Mutating a minibinder against a CopC domain-containing protein

Our starting design is a 63-residue minibinder whose three helices lie across the loops and strands of its target, a CopC domain-containing protein from an Actinomycetes bacterium. Every structure and every change in binding here comes from computation, with nothing measured.

The target sequence is: MKARGKIWFTLSVLIAFQLSINPASAHSRLVNSIPSSNQIVKSHIHSVTLNFNEKILVLENETPNKIQVIQISSGKSKSGKLTVAKSQVKLQFSNPLDKGKYQVKYRVVSEDGHPVQGSYFFSVK

The binder starts as: QQQQQQQALEQLIRRLMIYLRPLREMRRRRQAGEAPDPDDDWNVEELEQRAERRLRRLLAALQ

Backbone model:
């Protein structure tokens, strides 16, 4: 007879309790993007734009907000200049994206401290 | 002049604390045994450590 099951049950209950005290702030989300999820676009894409339902935190000399655009075929990230205007975050590239499939990964922080993160795909023809 | 610099420092500290809140929460969840989200592979620990060091420096400068 072992007490290991009782310890596991107590730990699981504590973890579940922490998760169940989740405020409604889970409504922070990406509203739309350009290019949109699963969109197939012609060449000459110079930027990715993400629109959120909350204002996005700006903090100099820190990186509260990040957008990665990853070319699936190479696994390489495309670098660019990130700007924030209220609820919009834009990544502007120096050169248009090559043809291919891309994953956009994002993590931003609202002005109220709510993290919003996720990923989606689009393709350039 | 000196009051304006102190007010700007205090505003920066407030914004930095807003940024740190989700980073500290993520650390607490991982210390409690939550598995990281596979889609969330950002280096949150390094970001928190850098911001914590900056906060300590700014608080010391406020005195």

In the binder's first helix, L16, I18 and Y19 rest on the target loop running from L57 to P64, while R21 and P22 reach the stretch from target V109 to P115. The second helix lays W42 on the target's strands and pairs D40 with target R107. From the third, R50 and R54 form salt bridges to target E62. Each candidate is made from the best design so far, which we'll call the working design, and mutations are always in the binder.

We begin with A to F at position 32 and A to G at position 51. A32 has no lasting target contact, and A51 just grazes target E62. Introduced together, they are predicted to impair binding severely, leaving no reliable pose. Glycine may loosen the third helix, though we can't separate the two mutations.

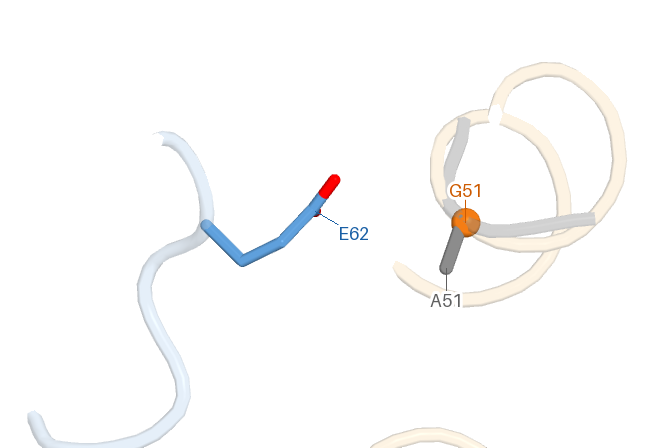
A to G at position 51 is shown near target E62, with the old side chain gray, the new one orange and target residues blue. Here and below, any dashes link polar atoms that lie close in one sampled model; only those that persist from model to model count as bonds in the text.

Next come R to Q at position 15 and R to M at position 54. R15 brushes target L57, V58 and L59; R54 pairs with target E62 and hydrogen-bonds to the E60 backbone. Against the working design, this candidate ranks far lower for predicted binding. It can't be placed confidently, perhaps because it gives up two positive charges beside an acidic loop.

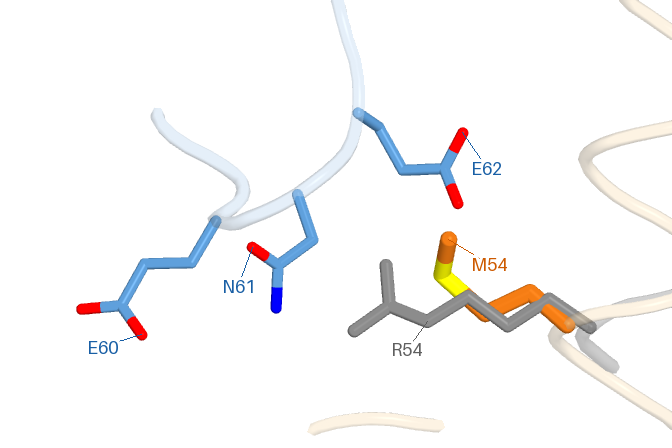
R to M at position 54 appears with target E60, N61 and E62.

Now take R to K at position 15, changing only that lightly touching arginine. The model expects binding to rise. K15 settles against target L57 and L59 and hydrogen-bonds to the V58 backbone. Lysine keeps the charge, and its slimmer tip probably fits the loop better. This becomes the working design.

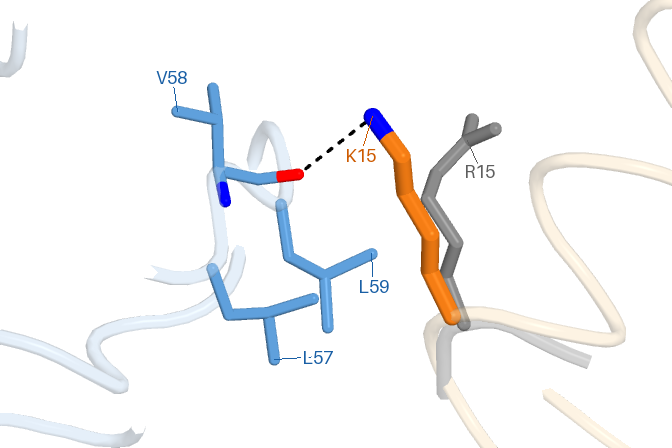
R to K at position 15 appears with target L57, V58 and L59.

Consider I to N at position 18 with W to Q at position 42. I18 rests on target L57, and W42 on target K66 and R107. If both were made, binding would probably be badly compromised. No clear pose emerges, plausibly because two hydrophobic contacts turn polar at once.

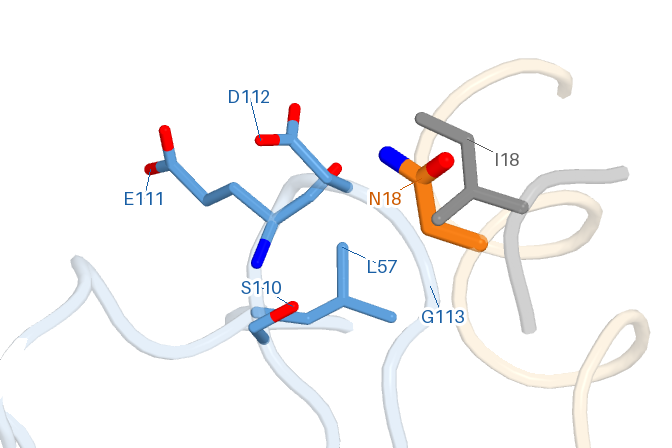
I to N at position 18 is drawn with target L57 and S110 through G113.

What about W to E at position 42 alone, replacing the ring on target K66 and R107? This is expected to lower affinity sharply, and the binder's placement becomes uncertain. Glutamate complements those charges, so the site seems to need a broad surface against their long side chains more than it needs an opposite charge.

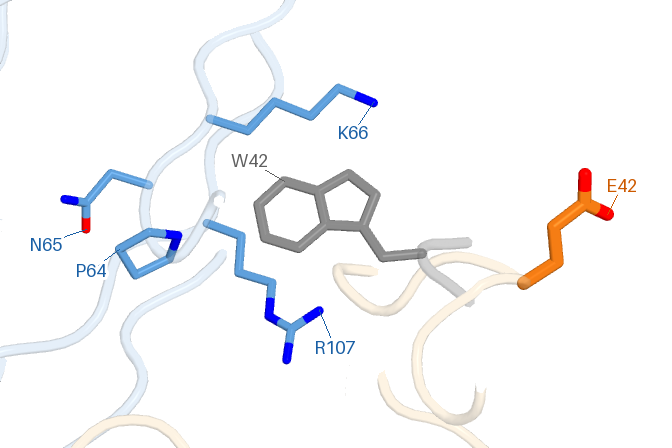
W to E at position 42 appears with target P64, N65, K66 and R107.

We turn to L to E at position 12, where leucine skims target L59. In this binder, the mutation has essentially no predicted effect on binding. E12 meets target L59 and E60 and hydrogen-bonds to the E60 backbone. That gain may be offset by the neighboring negative charges and by packing lost at binder L16, Y19 and P22. We keep the working design.

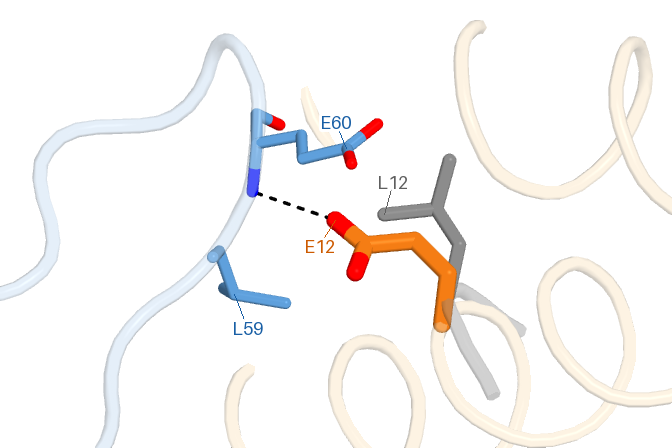
L to E at position 12 appears with target L59 and E60.

The next candidate combines I to V at position 18, E to R at position 25 and P to I at position 38. Of the old residues, only I18 steadily touches the target, at L57. Compared with the working design, it ranks lower for predicted binding. V18 only grazes the surface, R25 stays clear, and I38 meets target R107 and Q117. Thinner packing at position 18 may be the cost, but it isn't isolated.

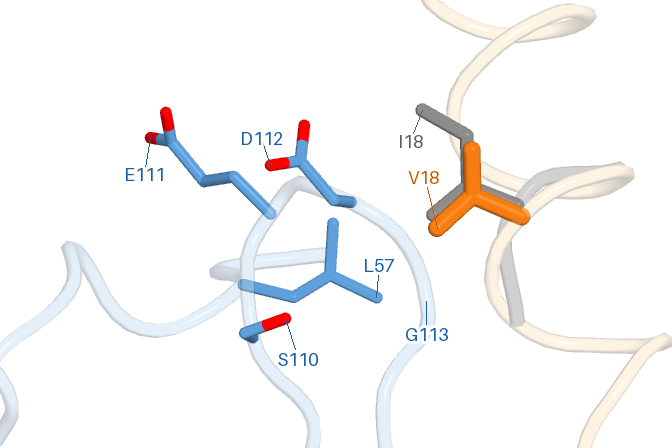
I to V at position 18 is drawn with target L57 and S110 through G113.

Try K to L at position 15, where lysine lies on target L57 and L59 and bonds to the V58 backbone. The model expects binding to fall steeply and finds no dependable pose. Leucine is hydrophobic like its neighbors, but lacks the charged, hydrogen-bonding tip that probably matters here.

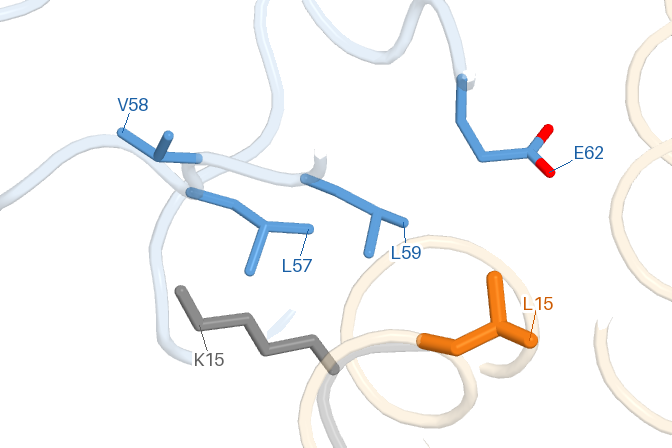
K to L at position 15 appears with target L57, V58, L59 and E62.

Now we have R to F at position 21, P to I at position 22 and L to R at position 47. R21 bonds to the target D112 backbone, P22 sits on target V109, G113 and P115, and L47 brushes target T63 and R107. With these mutations, binding would probably suffer greatly. The binder shifts: F21 meets target I21, I22 keeps only target V109, and R47 hydrogen-bonds to target T63. Losing the hold around target D112 and P115 may outweigh the new contacts.

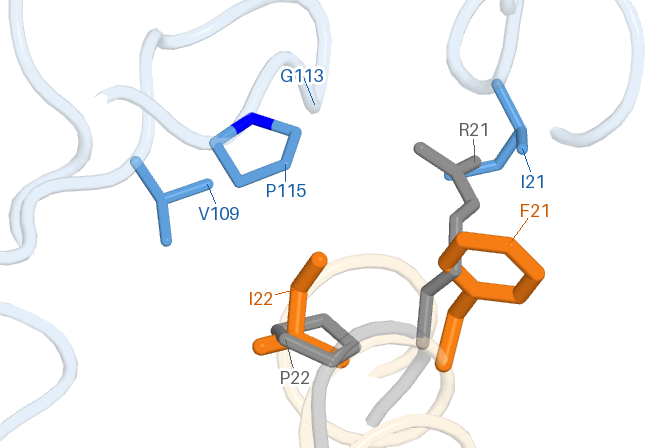
P to I at position 22 and R to F at position 21 appear with target I21, V109, G113 and P115.

Take P to I at position 38, D to N at position 40 and V to L at position 44. In the working design D40 rests on target Q117, while the other two make no lasting contact. The trio is expected to raise affinity. I38 and N40 sit clear of the target, L44 lies on target R107, binder D41 pairs with target K105, and W42 spreads onto target K105 and Y106. Better coverage of the strands likely outweighs contacts lost at binder L16, P22 and R50. We carry all three forward without crediting any one.

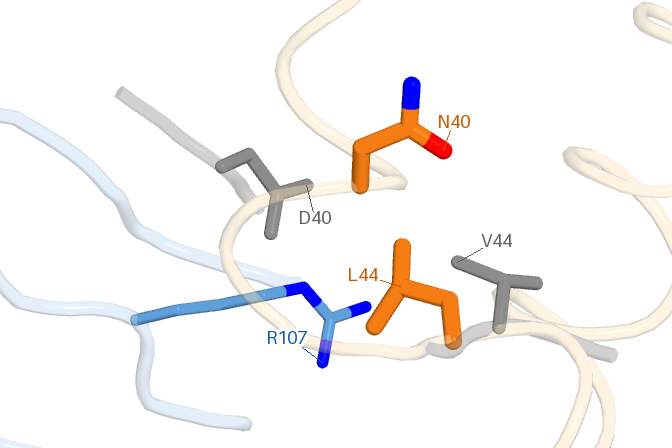
D to N at position 40 and V to L at position 44 appear with target R107.

Next is Y to F at position 19, whose ring lies against target L59, E62 and P64. Once introduced, it is predicted to impair binding heavily, with no trustworthy pose. Only a hydroxyl is removed, which suggests a polar role. Y19 bonds to the target T63 backbone in the starting design, but the working design's contacts don't explain so large a loss.

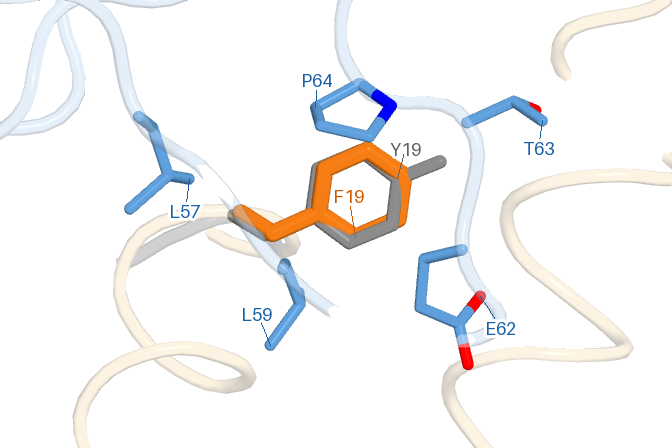
Y to F at position 19 appears with target L59, E62, T63 and P64.

We revisit L to E at position 12 in the current working design, where leucine still skims target L59. The two designs rank about equally for predicted binding. E12 again bonds to the target E60 backbone beside a like charge, and binder R54 loses its own bond to that backbone. Gains and losses seem to cancel, so the mutation isn't kept.

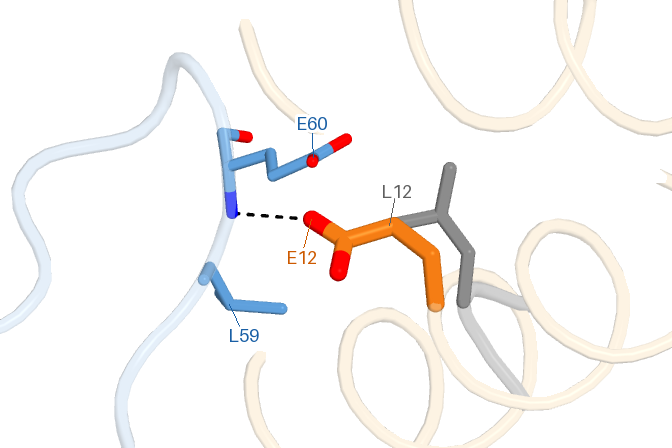
L to E at position 12 is drawn beside target L59 and E60.

Consider Q to E at position 4, I to V at position 18 and R to Q at position 54. Q4 has no steady partner, I18 now only grazes the target, and R54 holds target E62 and the E60 backbone. The model expects binding to drop a long way and can't settle on a pose. The lost salt bridge is one possible cause.

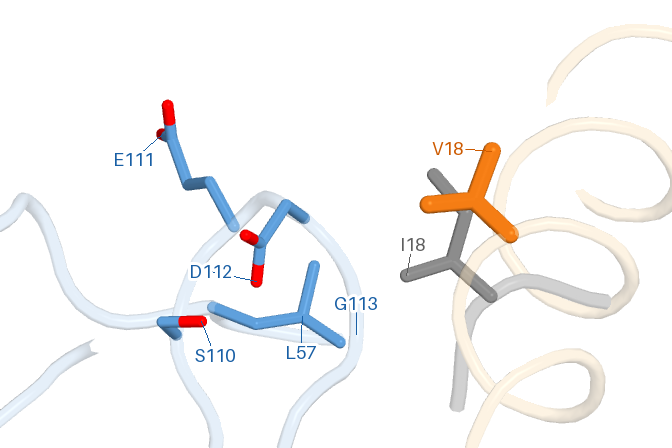
I to V at position 18 appears with target L57 and S110 through G113.

A related candidate joins Q to T at position 2, also away from the interface, to the same I to V at position 18 and R to Q at position 54. Binding would probably be severely compromised, and the pose is again unresolved. Suspicion falls on the shared pair, though on neither member alone.

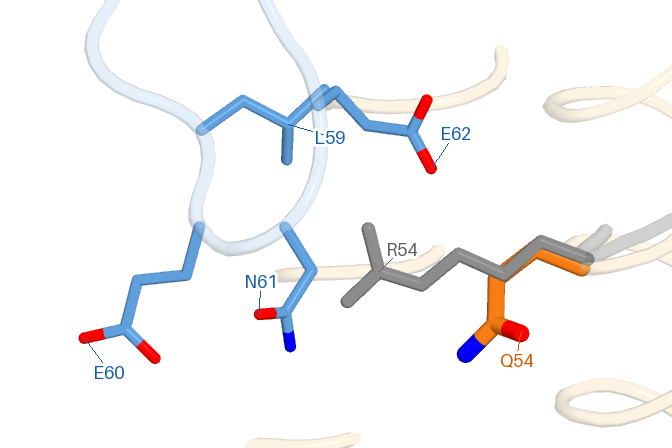
R to Q at position 54 appears with target L59 through E62.

Now try W to F at position 42 with L to F at position 44. W42 spans target K66, Q68, K105, Y106 and R107, and L44 adjoins that same arginine. The pair is expected to lower affinity greatly, with no convincing placement. A smaller ring at 42 may cover too little, or a bulkier residue at 44 may crowd the site.

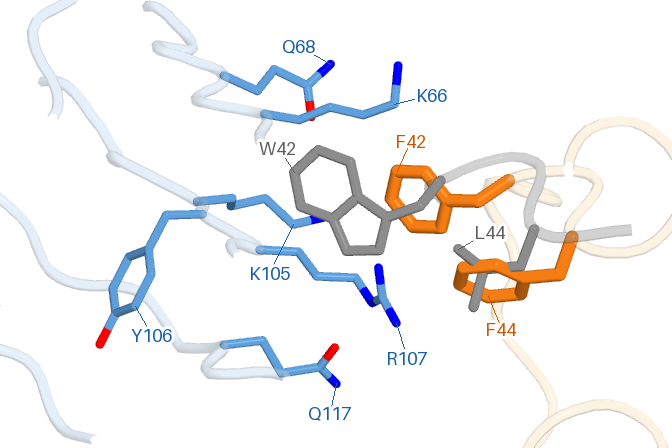
W to F at position 42 and L to F at position 44 appear with target K66, Q68 and K105 through R107.

Then there is Y to W at position 19 with I to T at position 38. Y19 sits on target L59, E62 and P64, while I38 has no lasting contact. In this binder, the mutations are predicted to impair binding drastically. No firm pose is found, possibly because tryptophan is too large for tyrosine's place on the loop.

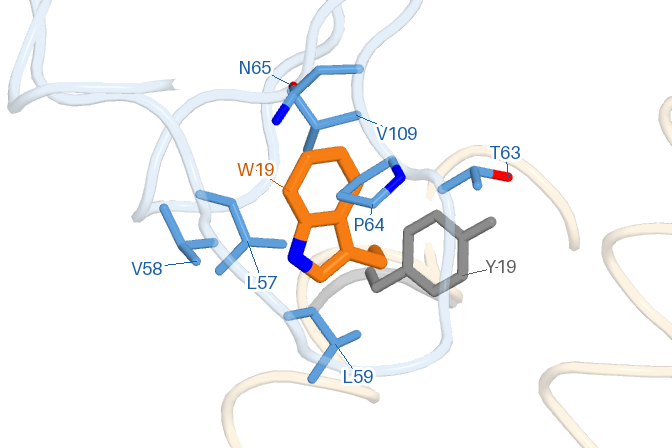
Y to W at position 19 appears with target L59, T63, P64 and V109.

Another candidate has I to V at position 18, Y to R at position 19 and A to I at position 51. Y19 lies on the target loop, while I18 and A51 make only glancing contact. Set against the working design, it ranks far lower for predicted binding and has no reliable pose. Losing tyrosine would fit the other results at 19, though its companions may contribute.

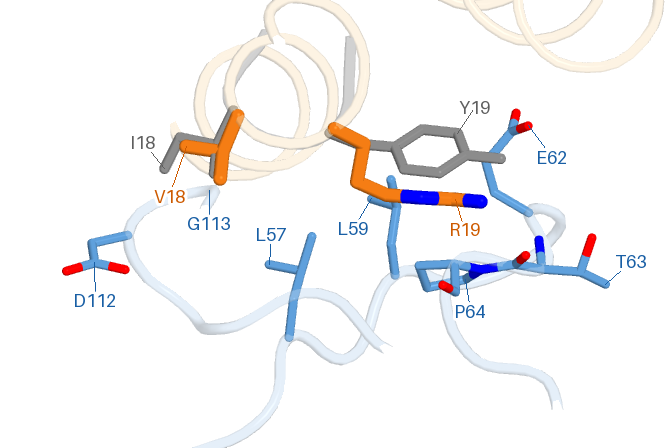
Y to R at position 19 and I to V at position 18 appear with target L57, L59, E62 and P64.

Now combine L to E at position 12 with R to Q at position 54. L12 skims target L59, and R54 holds target E62 and the E60 backbone. The model expects binding to rise. E12 takes over the bond to that backbone despite the like charge, Q54 hydrogen-bonds to target N61, and binder R50 regains its salt bridge to target E62. E12 alone changes little, and Q54 fares poorly in other company, so the two may cooperate by rearranging who holds the loop. Both enter the working design.

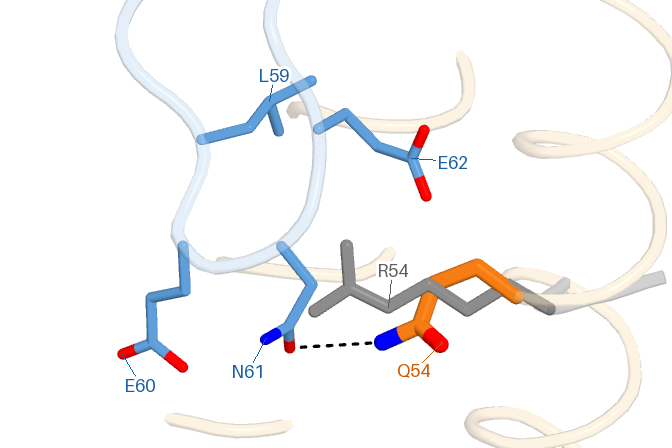
R to Q at position 54 is drawn with target L59, E60, N61 and E62.

Take P to L at position 22, where proline rests on target P115. If this were made, binding would probably be compromised. L22 reaches target V109 as well as P115, but the binder shifts, and W42 loses target Q68, K105 and Y106. The larger side chain seems to buy a local contact at the expense of the strands, so proline stays.

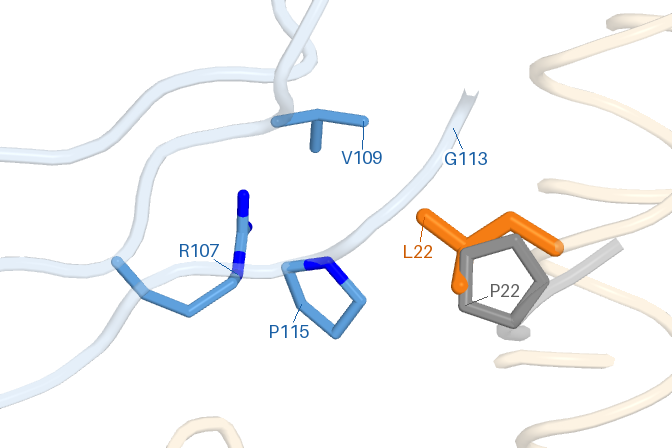
P to L at position 22 appears with target R107, V109, G113 and P115.

The best design overall therefore carries L to E at position 12, R to K at position 15, P to I at position 38, D to N at position 40, V to L at position 44 and R to Q at position 54. Its predicted binding is far better than the start's, and its interface is modelled with confidence.

Its sequence is: QQQQQQQALEQEIRKLMIYLRPLREMRRRRQAGEAPDIDNDWNLEELEQRAERQLRRLLAALQ

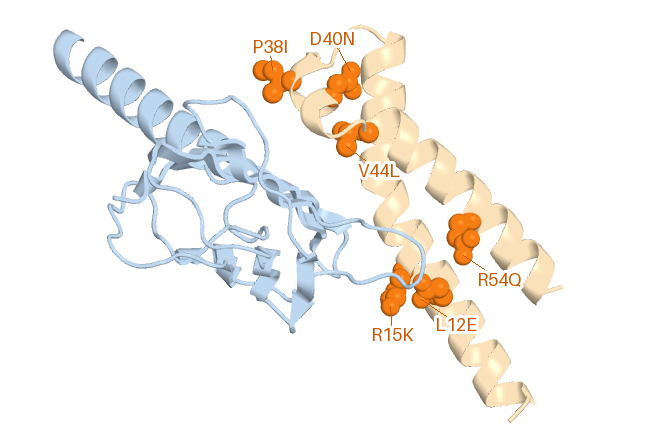
The whole final complex shows the target in pale blue and the binder in pale orange, with side chains that differ from the start as orange spheres.

So what does this target want? On its loop from L57 to P64, the predictions favor lysine at binder position 15, offering both packing and a backbone hydrogen bond, and tyrosine at 19, where even phenylalanine falls far short. Along the loop's acidic stretch they favor binder E12 and Q54 together as hydrogen-bonding partners for the target, with R50 answering target E62 and L16 covering target L59.

On the strands, they favor tryptophan at 42 across the target's lysine and arginine side chains, supported by leucines at 44 and 47 and an aspartate at 41 for target K105. A compact proline at 22 suits target P115. They argue against replacing Y19 or W42, putting a purely hydrophobic residue at 15, adding bulk at 22, and trusting that an opposite charge or one extra contact will repay lost packing.